Target, plastocyanin from Synechococcus elongatus: QTVAIKMGADNGMLAFEPSTIEIQAGDTVQWVNNKLAPHNVVVEGQPELSHKDLAFSPGETFEATFSEPGTYTYYCEPHRGAGMVGKIVVQ

Starting antibody Fv, numbered sequentially along each chain: VH: EVQLVQSGAEVKKPGSSVKVSCKASGYTFSSSGISWVRQAPGQGLEWMGEIIPISGATYYAQKFQGRVTITADESTSTAYMELSSLRSEDTAVYYCARFDYEKRALDYWGQGTLVTVSS VL: NFMLTQPHSVSESPGKTVTISCTRSSGSIDKDPVQWYQQRPGSAPTTVIYRDSNRPSGVPDRFSGSIDSSSNSASLTISGLKTEDEADYYCQSIDKSKHIHVFGGGTKLTVL

A model of the two together, with the target as the first chain:
Amino acid sequence: QTVAIKMGADNGMLAFEPSTIEIQAGDTVQWVNNKLAPHNVVVEGQPELSHKDLAFSPGETFEATFSEPGTYTYYCEPHRGAGMVGKIVVQ
Amino acid sequence: EVQLVQSGAEVKKPGSSVKVSCKASGYTFSSSGISWVRQAPGQGLEWMGEIIPISGATYYAQKFQGRVTITADESTSTAYMELSSLRSEDTAVYYCARFDYEKRALDYWGQGTLVTVSS
Amino acid sequence: NFMLTQPHSVSESPGKTVTISCTRSSGSIDKDPVQWYQQRPGSAPTTVIYRDSNRPSGVPDRFSGSIDSSSNSASLTISGLKTEDEADYYCQSIDKSKHIHVFGGGTKLTVL
């Protein structure tokens, strides 16, 4: 129902952890600000699923509910150049 | 101890460019942002822009968009700010400052670099 | 972008208390935490308050920060004023949607 993704991996890498997830339509993704802030989430082509506001504080969260099946790619805007990208497969 | 040491004062002519360096030490350079803030004589602080060194992402105040370029070299722990098309109103002290993401604060500042623009 | 407005100057006697306001022009003051900087003549600024009310190590507890949501403002309060507190004070906040720092115009504190 709700799947958590860390922004900034526990090992200190600039990554979403996990970087790829599979969920069911209607499930909610919760991003948790973990390490190496600041972070946000830009879901490509999906402004209503994106969270442009930067998270700075450890433990800060934001969510999106994915209602439609498909493959969604997203990135952390400030860290895109460092390869901070993720994928959500909605079945 | 965290230190930010800037390059020395410069005197420039209108229409030219200036590049100020900011060498960081005493912390992991990529763990924090570097902002540039200027202060004209007798005036307040004016934020110019910031770089996130680990990714190279830059953010600029609208006023300076197109004239300012901020870069970083992780191998030397040094940030640079270049301001082009200088005018007399660009005469100011230019500061670099470390941006601590969790505090949301510019927690360590360089000593400042006076740039004087005169004909 | 929003603006932060501060009084141009304030003055008070040693031992007394002064409050410096910082009013946000648009959007809620609660959205983006406020920092405060002290700048003595000829020196770079130093942080005295971060995230509304936190003091960095080494900043005396007579410096405090607060938020008034109803007036959309932040305040820096300095109690037990000392002549060494004479300085310029700036508030600052970040527009987190654009990653842009905004400074207030600054307040000159005179201790008479």

Every structure and binding outcome here came from computation rather than experiment.

## Candidate 1

Put simply, light-chain His99 to Phe made the binder stick more tightly in the prediction. In CDR-L3, histidine had rested against target Leu54, whereas phenylalanine reached both Leu54 and Phe56. A nonpolar ring probably suited this hydrophobic pair better. The candidate became the parent sequence.

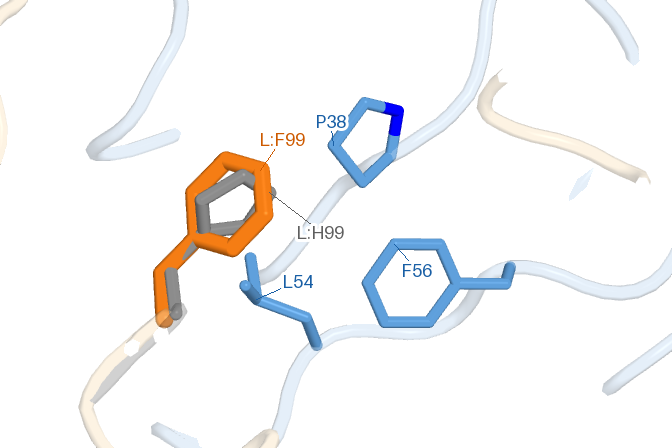
Light-chain His99 (gray) to Phe (orange), with target Pro38, Leu54 and Phe56 in blue. Here and below, any dashes link polar atoms that lie close in one sampled model; some don't hold up in repeat predictions, and the text doesn't count them.

## Candidate 2

With heavy-chain Tyr101 to Phe and light-chain Pro33 to Leu, the design was predicted to bind about the same. Without its hydroxyl, the CDR-H3 ring still met target Pro38 but left Ala37. Neither side chain at the CDR-L1 position engaged the target steadily, and light-chain Phe99 lost target Phe56. The parent sequence was kept.

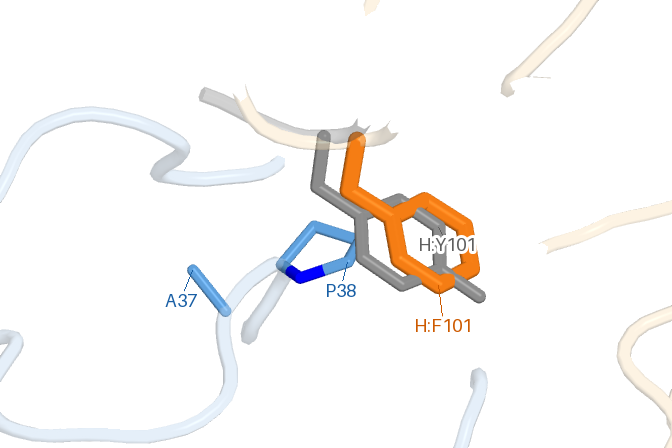
Heavy-chain Tyr101 to Phe, with target Ala37 and Pro38.

## Candidate 3

Heavy-chain Arg104 to Val yielded a binder expected to grip slightly less firmly than the parent sequence, and was dropped. The CDR-H3 arginine had lain against target Phe56 and hydrogen-bonded to Ser57. Valine preserved only the packing, so the missing bond may explain the small cost, although CDR-L3 contacts also shifted.

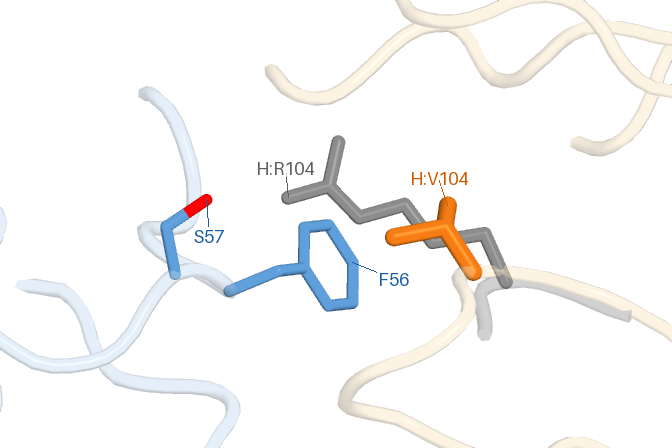
Heavy-chain Arg104 to Val, with target Phe56 and Ser57.

## Candidate 4

Heavy-chain Ser55 to Thr left the modelled binder sticking much as before. Both side chains carry a hydroxyl, and from CDR-H2 both hydrogen-bonded to the target's Pro78 backbone and touched His79. Elsewhere, heavy-chain Ile52 and Ala57 left target Pro78, and one salt bridge was lost as another formed. The parent sequence stayed.

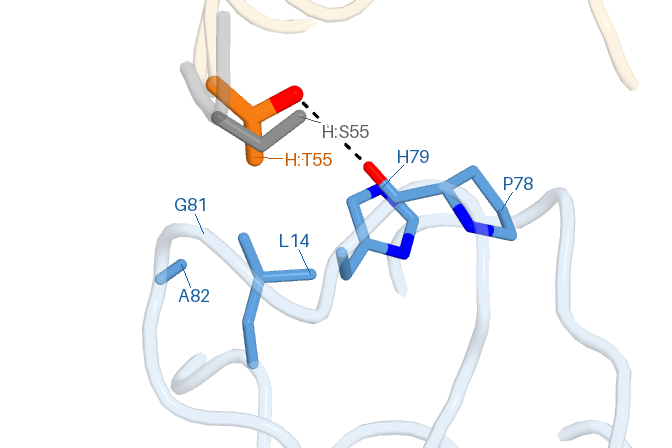
Heavy-chain Ser55 to Thr, with target Pro78, His79 and Gly81.

## Candidate 5

Heavy-chain Ala57 to Leu and Tyr101 to Asp made predicted binding far worse, and both were discarded. Alanine had touched target Pro78, and tyrosine had covered target Ala37 and Pro38. The new complex could not be placed reliably, so crowding in CDR-H2 and a charge beside nonpolar residues were only possible explanations.

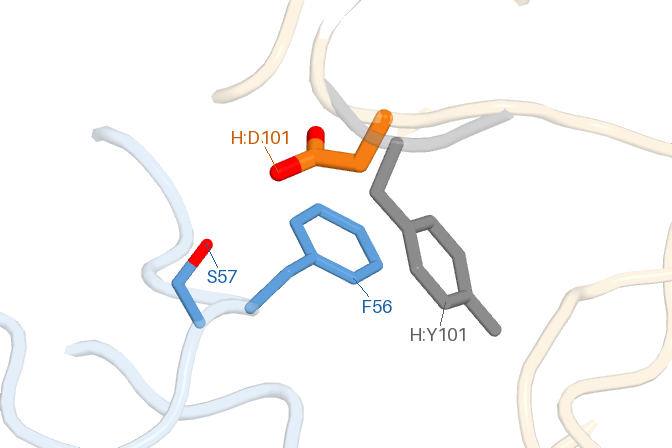
Heavy-chain Tyr101 to Asp near target Phe56 and Ser57, with the parent overlaid on the new pose.

## Candidate 6

Light-chain Lys31 to His gave a binder computed to grip about as firmly as the parent sequence, which was retained. The CDR-L1 lysine had formed a salt bridge with target Asp53, while the shorter, mostly neutral histidine made no lasting contact. That bridge apparently contributed little, as is common for charge pairs exposed to water.

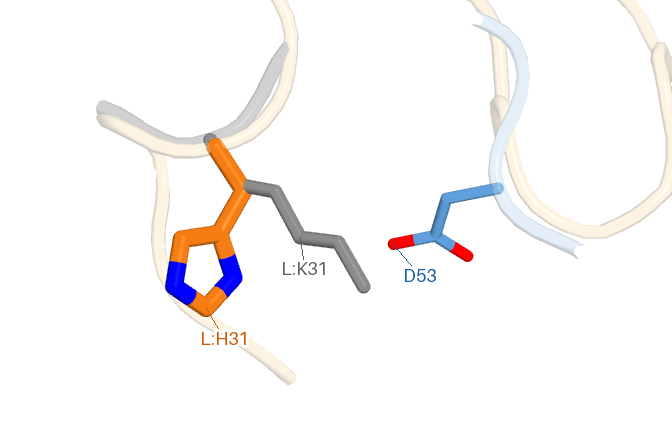
Light-chain Lys31 to His, with target Asp53.

## Candidate 7

Heavy-chain Ser55 to Leu, with light-chain Lys31 to His and Ser97 to Thr, made the binder stick far less tightly in the prediction. No dependable pose emerged, and the set was dropped. His31 had been tolerated alone, and Ser97 had only grazed target Lys52 and Asp53. Leu55 was therefore a plausible but unproven cause, since its side chain cannot hydrogen-bond to the target's Pro78 backbone.

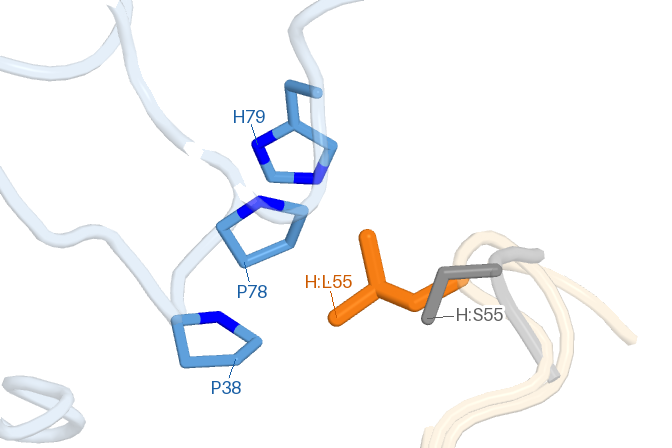
Heavy-chain Ser55 to Leu near target Pro38, Pro78 and His79, with the parent overlaid on the new pose.

## Candidate 8

With heavy-chain Arg104 to Glu and light-chain Phe99 to His, the design was expected to bind far worse, and was set aside. Both original residues had leaned on target Phe56. Reversing one's charge while undoing the earlier gain at the other may have undermined that patch, but the new pose was too uncertain to tell.

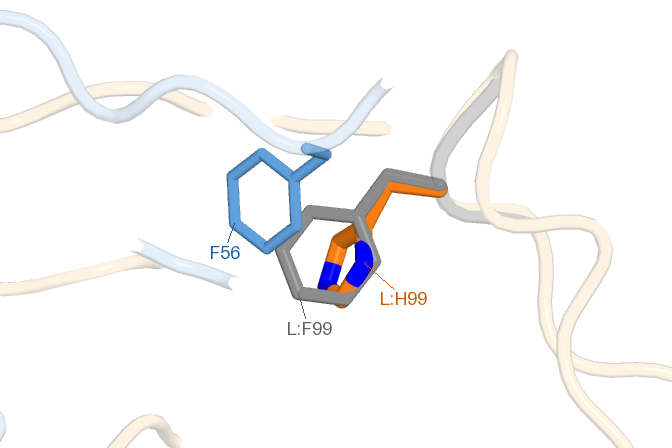
Light-chain Phe99 to His near target Phe56, with the parent overlaid on the new pose.

## Candidate 9

Heavy-chain Arg104 to Gly yielded a binder predicted to grip far less firmly than the parent sequence, and was rejected. Glycine lost both the packing against target Phe56 and the bond to Ser57. Valine had kept the packing at only slight cost, suggesting that covering Phe56 mattered more. Glycine may also have loosened CDR-H3.

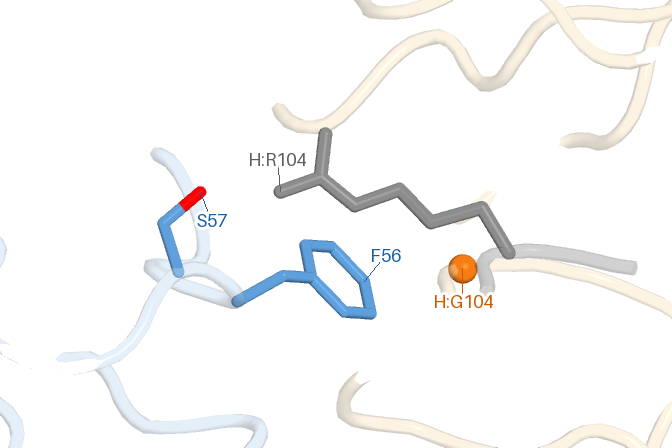
Heavy-chain Arg104 to Gly, with target Phe56 and Ser57.

## Candidate 10

Put simply, heavy-chain Ser55 to Trp, Tyr101 to Val and Glu102 to Trp made the modelled binder stick far less tightly. The old residues had met the target around Pro78, Pro38 and Pro58, respectively, and the new ones could not be located with confidence. Tryptophan may have been too bulky for the serine's site, though no substitution was isolated. None was kept.

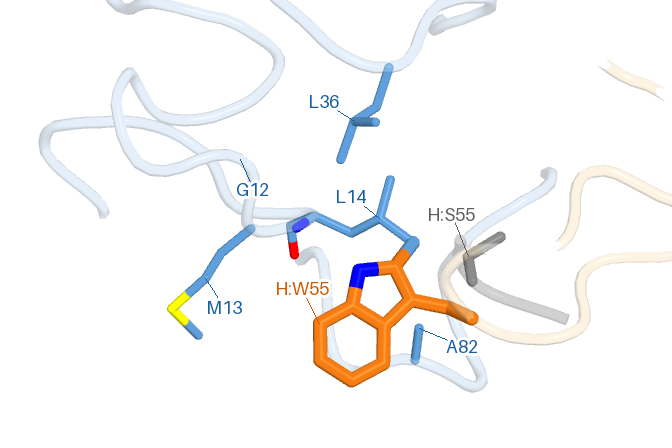
Heavy-chain Ser55 to Trp near target Met13, Leu14 and Leu36, with the parent overlaid on the new pose.

## Candidate 11

Heavy-chain Tyr59 to Arg, Phe99 to Leu and Tyr101 to Ile made computed binding worse, and were not adopted. In CDR-H2, arginine lost the tyrosine's faint contact with target Glu77 and Pro78. In CDR-H3, leucine gave up target Phe56, while isoleucine reached it and retained Ala37 and Pro38. Three aromatic rings went at once, so the cost could not be assigned to one.

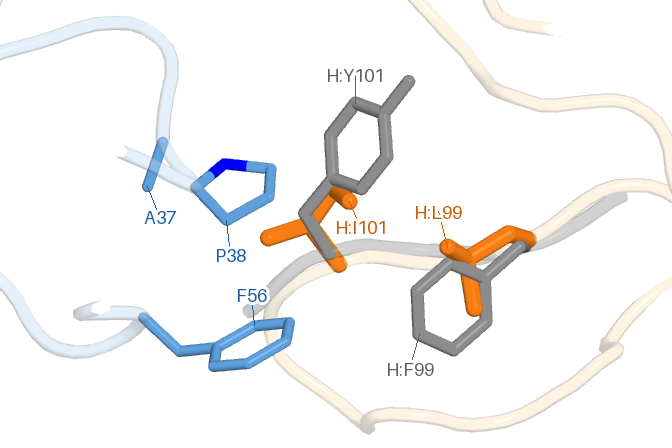
Heavy-chain Tyr101 to Ile and Phe99 to Leu, with target Ala37, Pro38 and Phe56.

## Candidate 12

Heavy-chain Tyr101 to Phe, with light-chain Ile29 to Leu and Ile100 to Thr, gave a binder expected to grip slightly more firmly. Phenylalanine again kept target Pro38 and lost Ala37. The light-chain positions, in CDR-L1 and CDR-L3, had no stable target contact before or after, so the contacts did not explain the gain. All three substitutions entered the parent sequence.

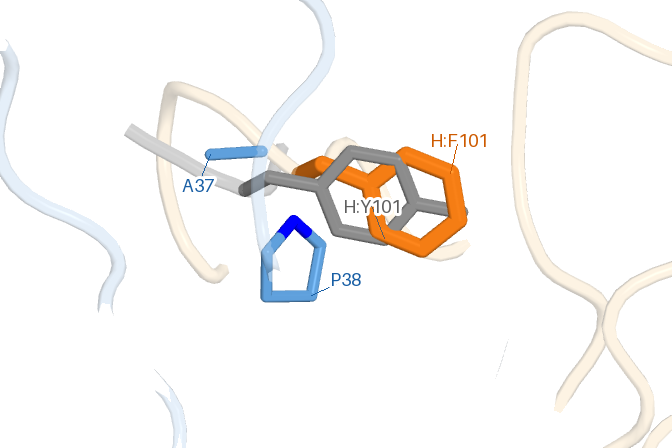
Heavy-chain Tyr101 to Phe, with target Ala37 and Pro38.

## Candidate 13

Heavy-chain Ile54 to Met and light-chain Lys96 to Asn were predicted to make the binder stick far less tightly, and were dropped. In CDR-H2, methionine kept target Leu14 and added Leu36. In CDR-L3, asparagine still bonded to target Leu54, but without the lysine's backbone-to-backbone pairing. That change, or packing lost elsewhere at target Pro38, Pro78 and Gly81, may have outweighed the additions.

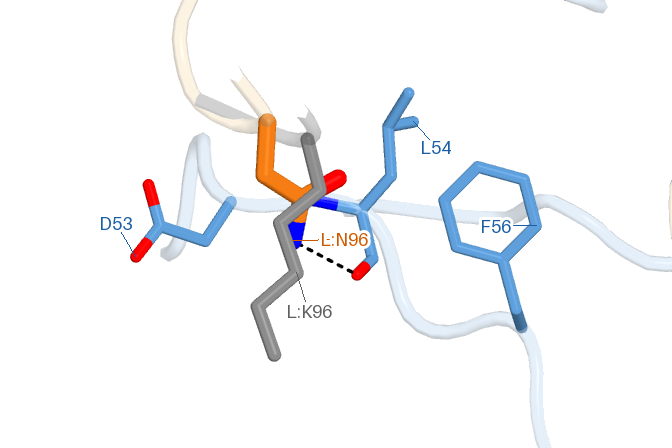
Light-chain Lys96 to Asn, with target Asp53, Leu54 and Phe56.

## Candidate 14

With heavy-chain Phe99 to Ala, Arg104 to Lys and Leu106 to Phe, modelled binding was far worse, and the parent sequence stood. Lysine reproduced the arginine's contacts with target Phe56 and Ser57. The other two positions had no steady hold on the target in either this parent or the candidate. Direct contacts explained little, but the changes in bulk may have disturbed the support for CDR-H3.

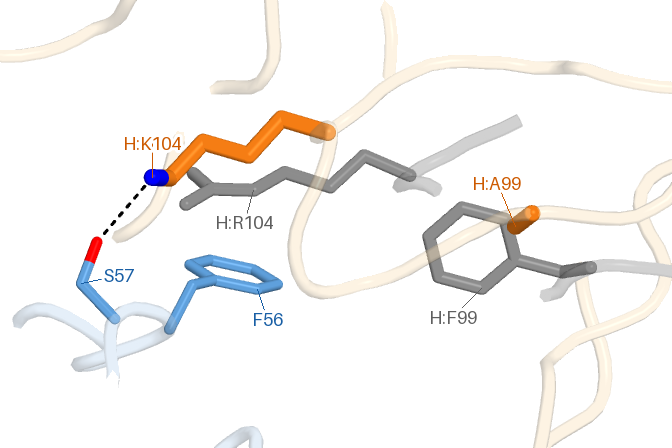
Heavy-chain Arg104 to Lys and Phe99 to Ala, with target Phe56 and Ser57.

## Candidate 15

Heavy-chain Arg104 to Met, with light-chain Asp52 to Gly and Phe99 to Tyr, yielded a predicted grip about as firm as that of the parent sequence, which was kept. Methionine covered target Phe56 without bonding to Ser57, and light-chain Arg51 picked up a bond there, perhaps compensating. Tyrosine held target Leu54 but lost Pro38 and Phe56. Position 52, in CDR-L2, made no consistent contact either way.

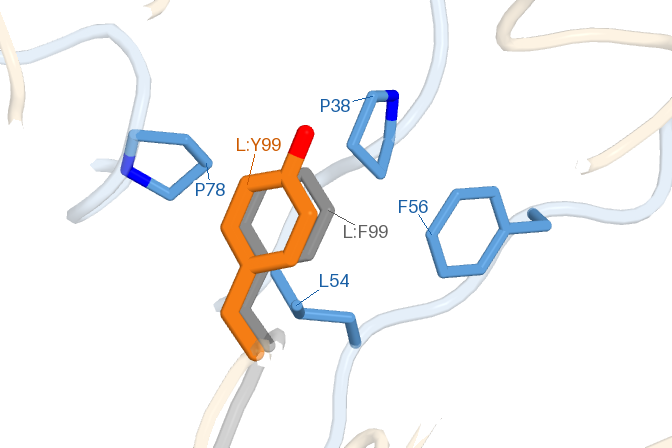
Light-chain Phe99 to Tyr, with target Pro38, Leu54 and Phe56.

## Candidate 16

Heavy-chain Tyr59 to Lys and Arg104 to Tyr, with light-chain Phe99 to Tyr, made the modelled binder stick far less tightly, and were discarded. The light-chain ring kept its contacts, while heavy-chain Tyr104 met target Phe56 without bonding to Ser57. Lysine lost a marginal contact with target Glu77 and Pro78. CDR-H2 also gave up target Leu14 and its bond to the Pro78 backbone, a disturbance that may have driven the decline.

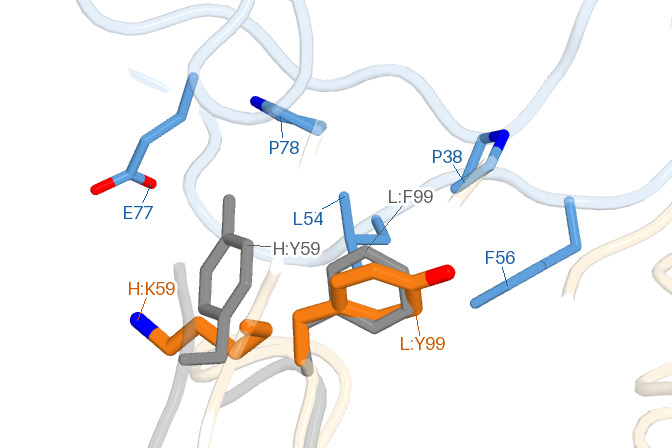
Light-chain Phe99 to Tyr and heavy-chain Tyr59 to Lys, with target Leu54, Phe56, Glu77 and Pro78.

## Candidate 17

Heavy-chain Ile54 to Ala and Ser55 to Asp made expected binding far worse, and neither was retained. No trustworthy pose was found. Alanine may have been too short to replace isoleucine against target Leu14, and a charged aspartate cannot donate a hydrogen bond as serine probably did to target Pro78.

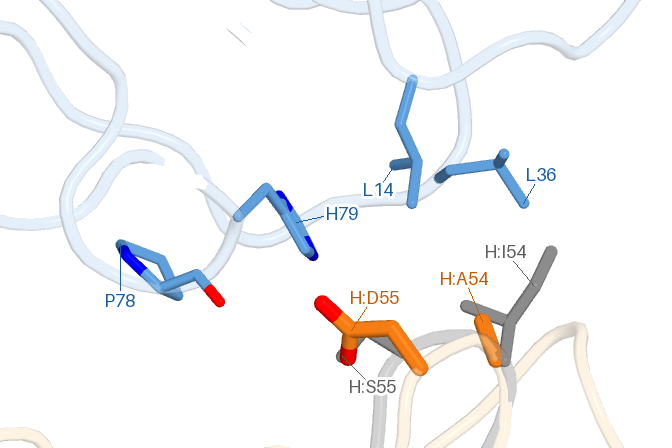
Heavy-chain Ile54 to Ala and Ser55 to Asp near target Leu14, Pro78 and His79, with the parent overlaid on the new pose.

## Candidate 18

Light-chain Lys96 to Arg and Ser97 to Asn yielded a binder computed to grip more firmly. Arginine kept the backbone pairing with target Leu54, bonded again to that backbone, lay against Phe56 and formed a salt bridge with Glu60. Where serine had only brushed target Asp53, asparagine hydrogen-bonded to it and made a backbone bond with target Lys52. Both CDR-L3 substitutions plausibly helped by offering more hydrogen-bond donors, and both joined the parent sequence.

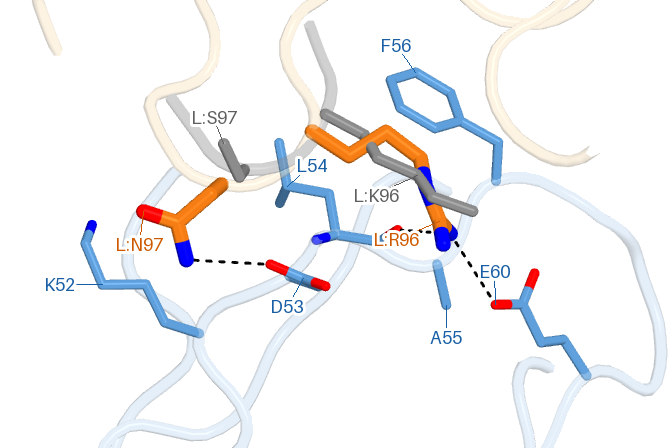
Light-chain Lys96 to Arg and Ser97 to Asn, with target Lys52, Asp53, Leu54, Phe56 and Glu60.

## Candidate 19

Put simply, heavy-chain Ala57 to Trp made the binder stick far less tightly in the prediction, and it was dropped. Tryptophan kept target Pro78 and added Glu77, but heavy-chain Ile52 and Ser55 lost their packing against target Pro78 and His79, respectively. Light-chain Asn97 also lost its bond to target Lys52. The large ring probably displaced well-seated neighbours.

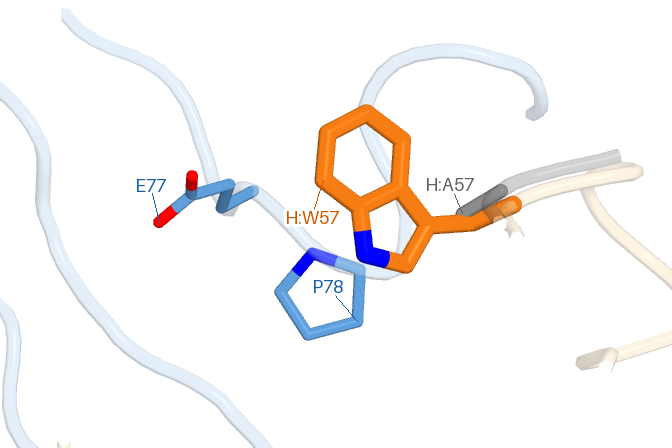
Heavy-chain Ala57 to Trp, with target Glu77 and Pro78.

## Final design

Candidate 18 was the best overall: VH: EVQLVQSGAEVKKPGSSVKVSCKASGYTFSSSGISWVRQAPGQGLEWMGEIIPISGATYYAQKFQGRVTITADESTSTAYMELSSLRSEDTAVYYCARFDFEKRALDYWGQGTLVTVSS VL: NFMLTQPHSVSESPGKTVTISCTRSSGSLDKDPVQWYQQRPGSAPTTVIYRDSNRPSGVPDRFSGSIDSSSNSASLTISGLKTEDEADYYCQSIDRNKFTHVFGGGTKLTVL

It carried heavy-chain Tyr101 to Phe and light-chain Ile29 to Leu, Lys96 to Arg, Ser97 to Asn, His99 to Phe and Ile100 to Thr. It was predicted to bind far better than the starting design, with a confidently modelled interface.

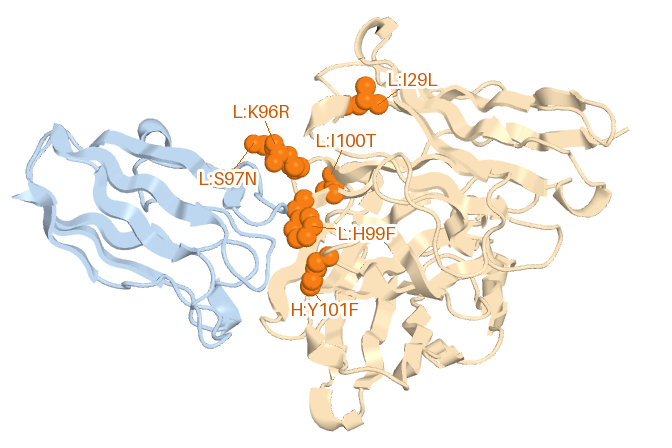
The final complex, with the target pale blue, the binder pale orange and the substituted side chains as orange spheres.

## What the predictions favored

The predictions favored nonpolar cover for target Leu54 and Phe56, bordered by polar contacts. Light-chain 99 did better as phenylalanine than as histidine, and light-chain Arg96 and Asn97 together engaged the target's backbone, Asp53 and Glu60. Heavy-chain 104 appeared to need a side chain that reached Phe56, with arginine slightly ahead of valine. At heavy-chain 101, either tyrosine or phenylalanine served against target Pro38.

Around target Pro78, the predictions favored a close-fitting CDR-H2: heavy-chain Ile52, a small hydroxyl side chain at 55 and alanine at 57, with Ile54 against target Leu14.

The clearest things to avoid were glycine at heavy-chain 104 and tryptophan at heavy-chain 57. Bulky or acidic residues at heavy-chain 55, and loss of the rings at heavy-chain 59, 99 or 101, were also disfavored, though seen only in combination. Added contacts did not improve predicted binding when they came at the expense of the CDR-H2 fit around Pro78.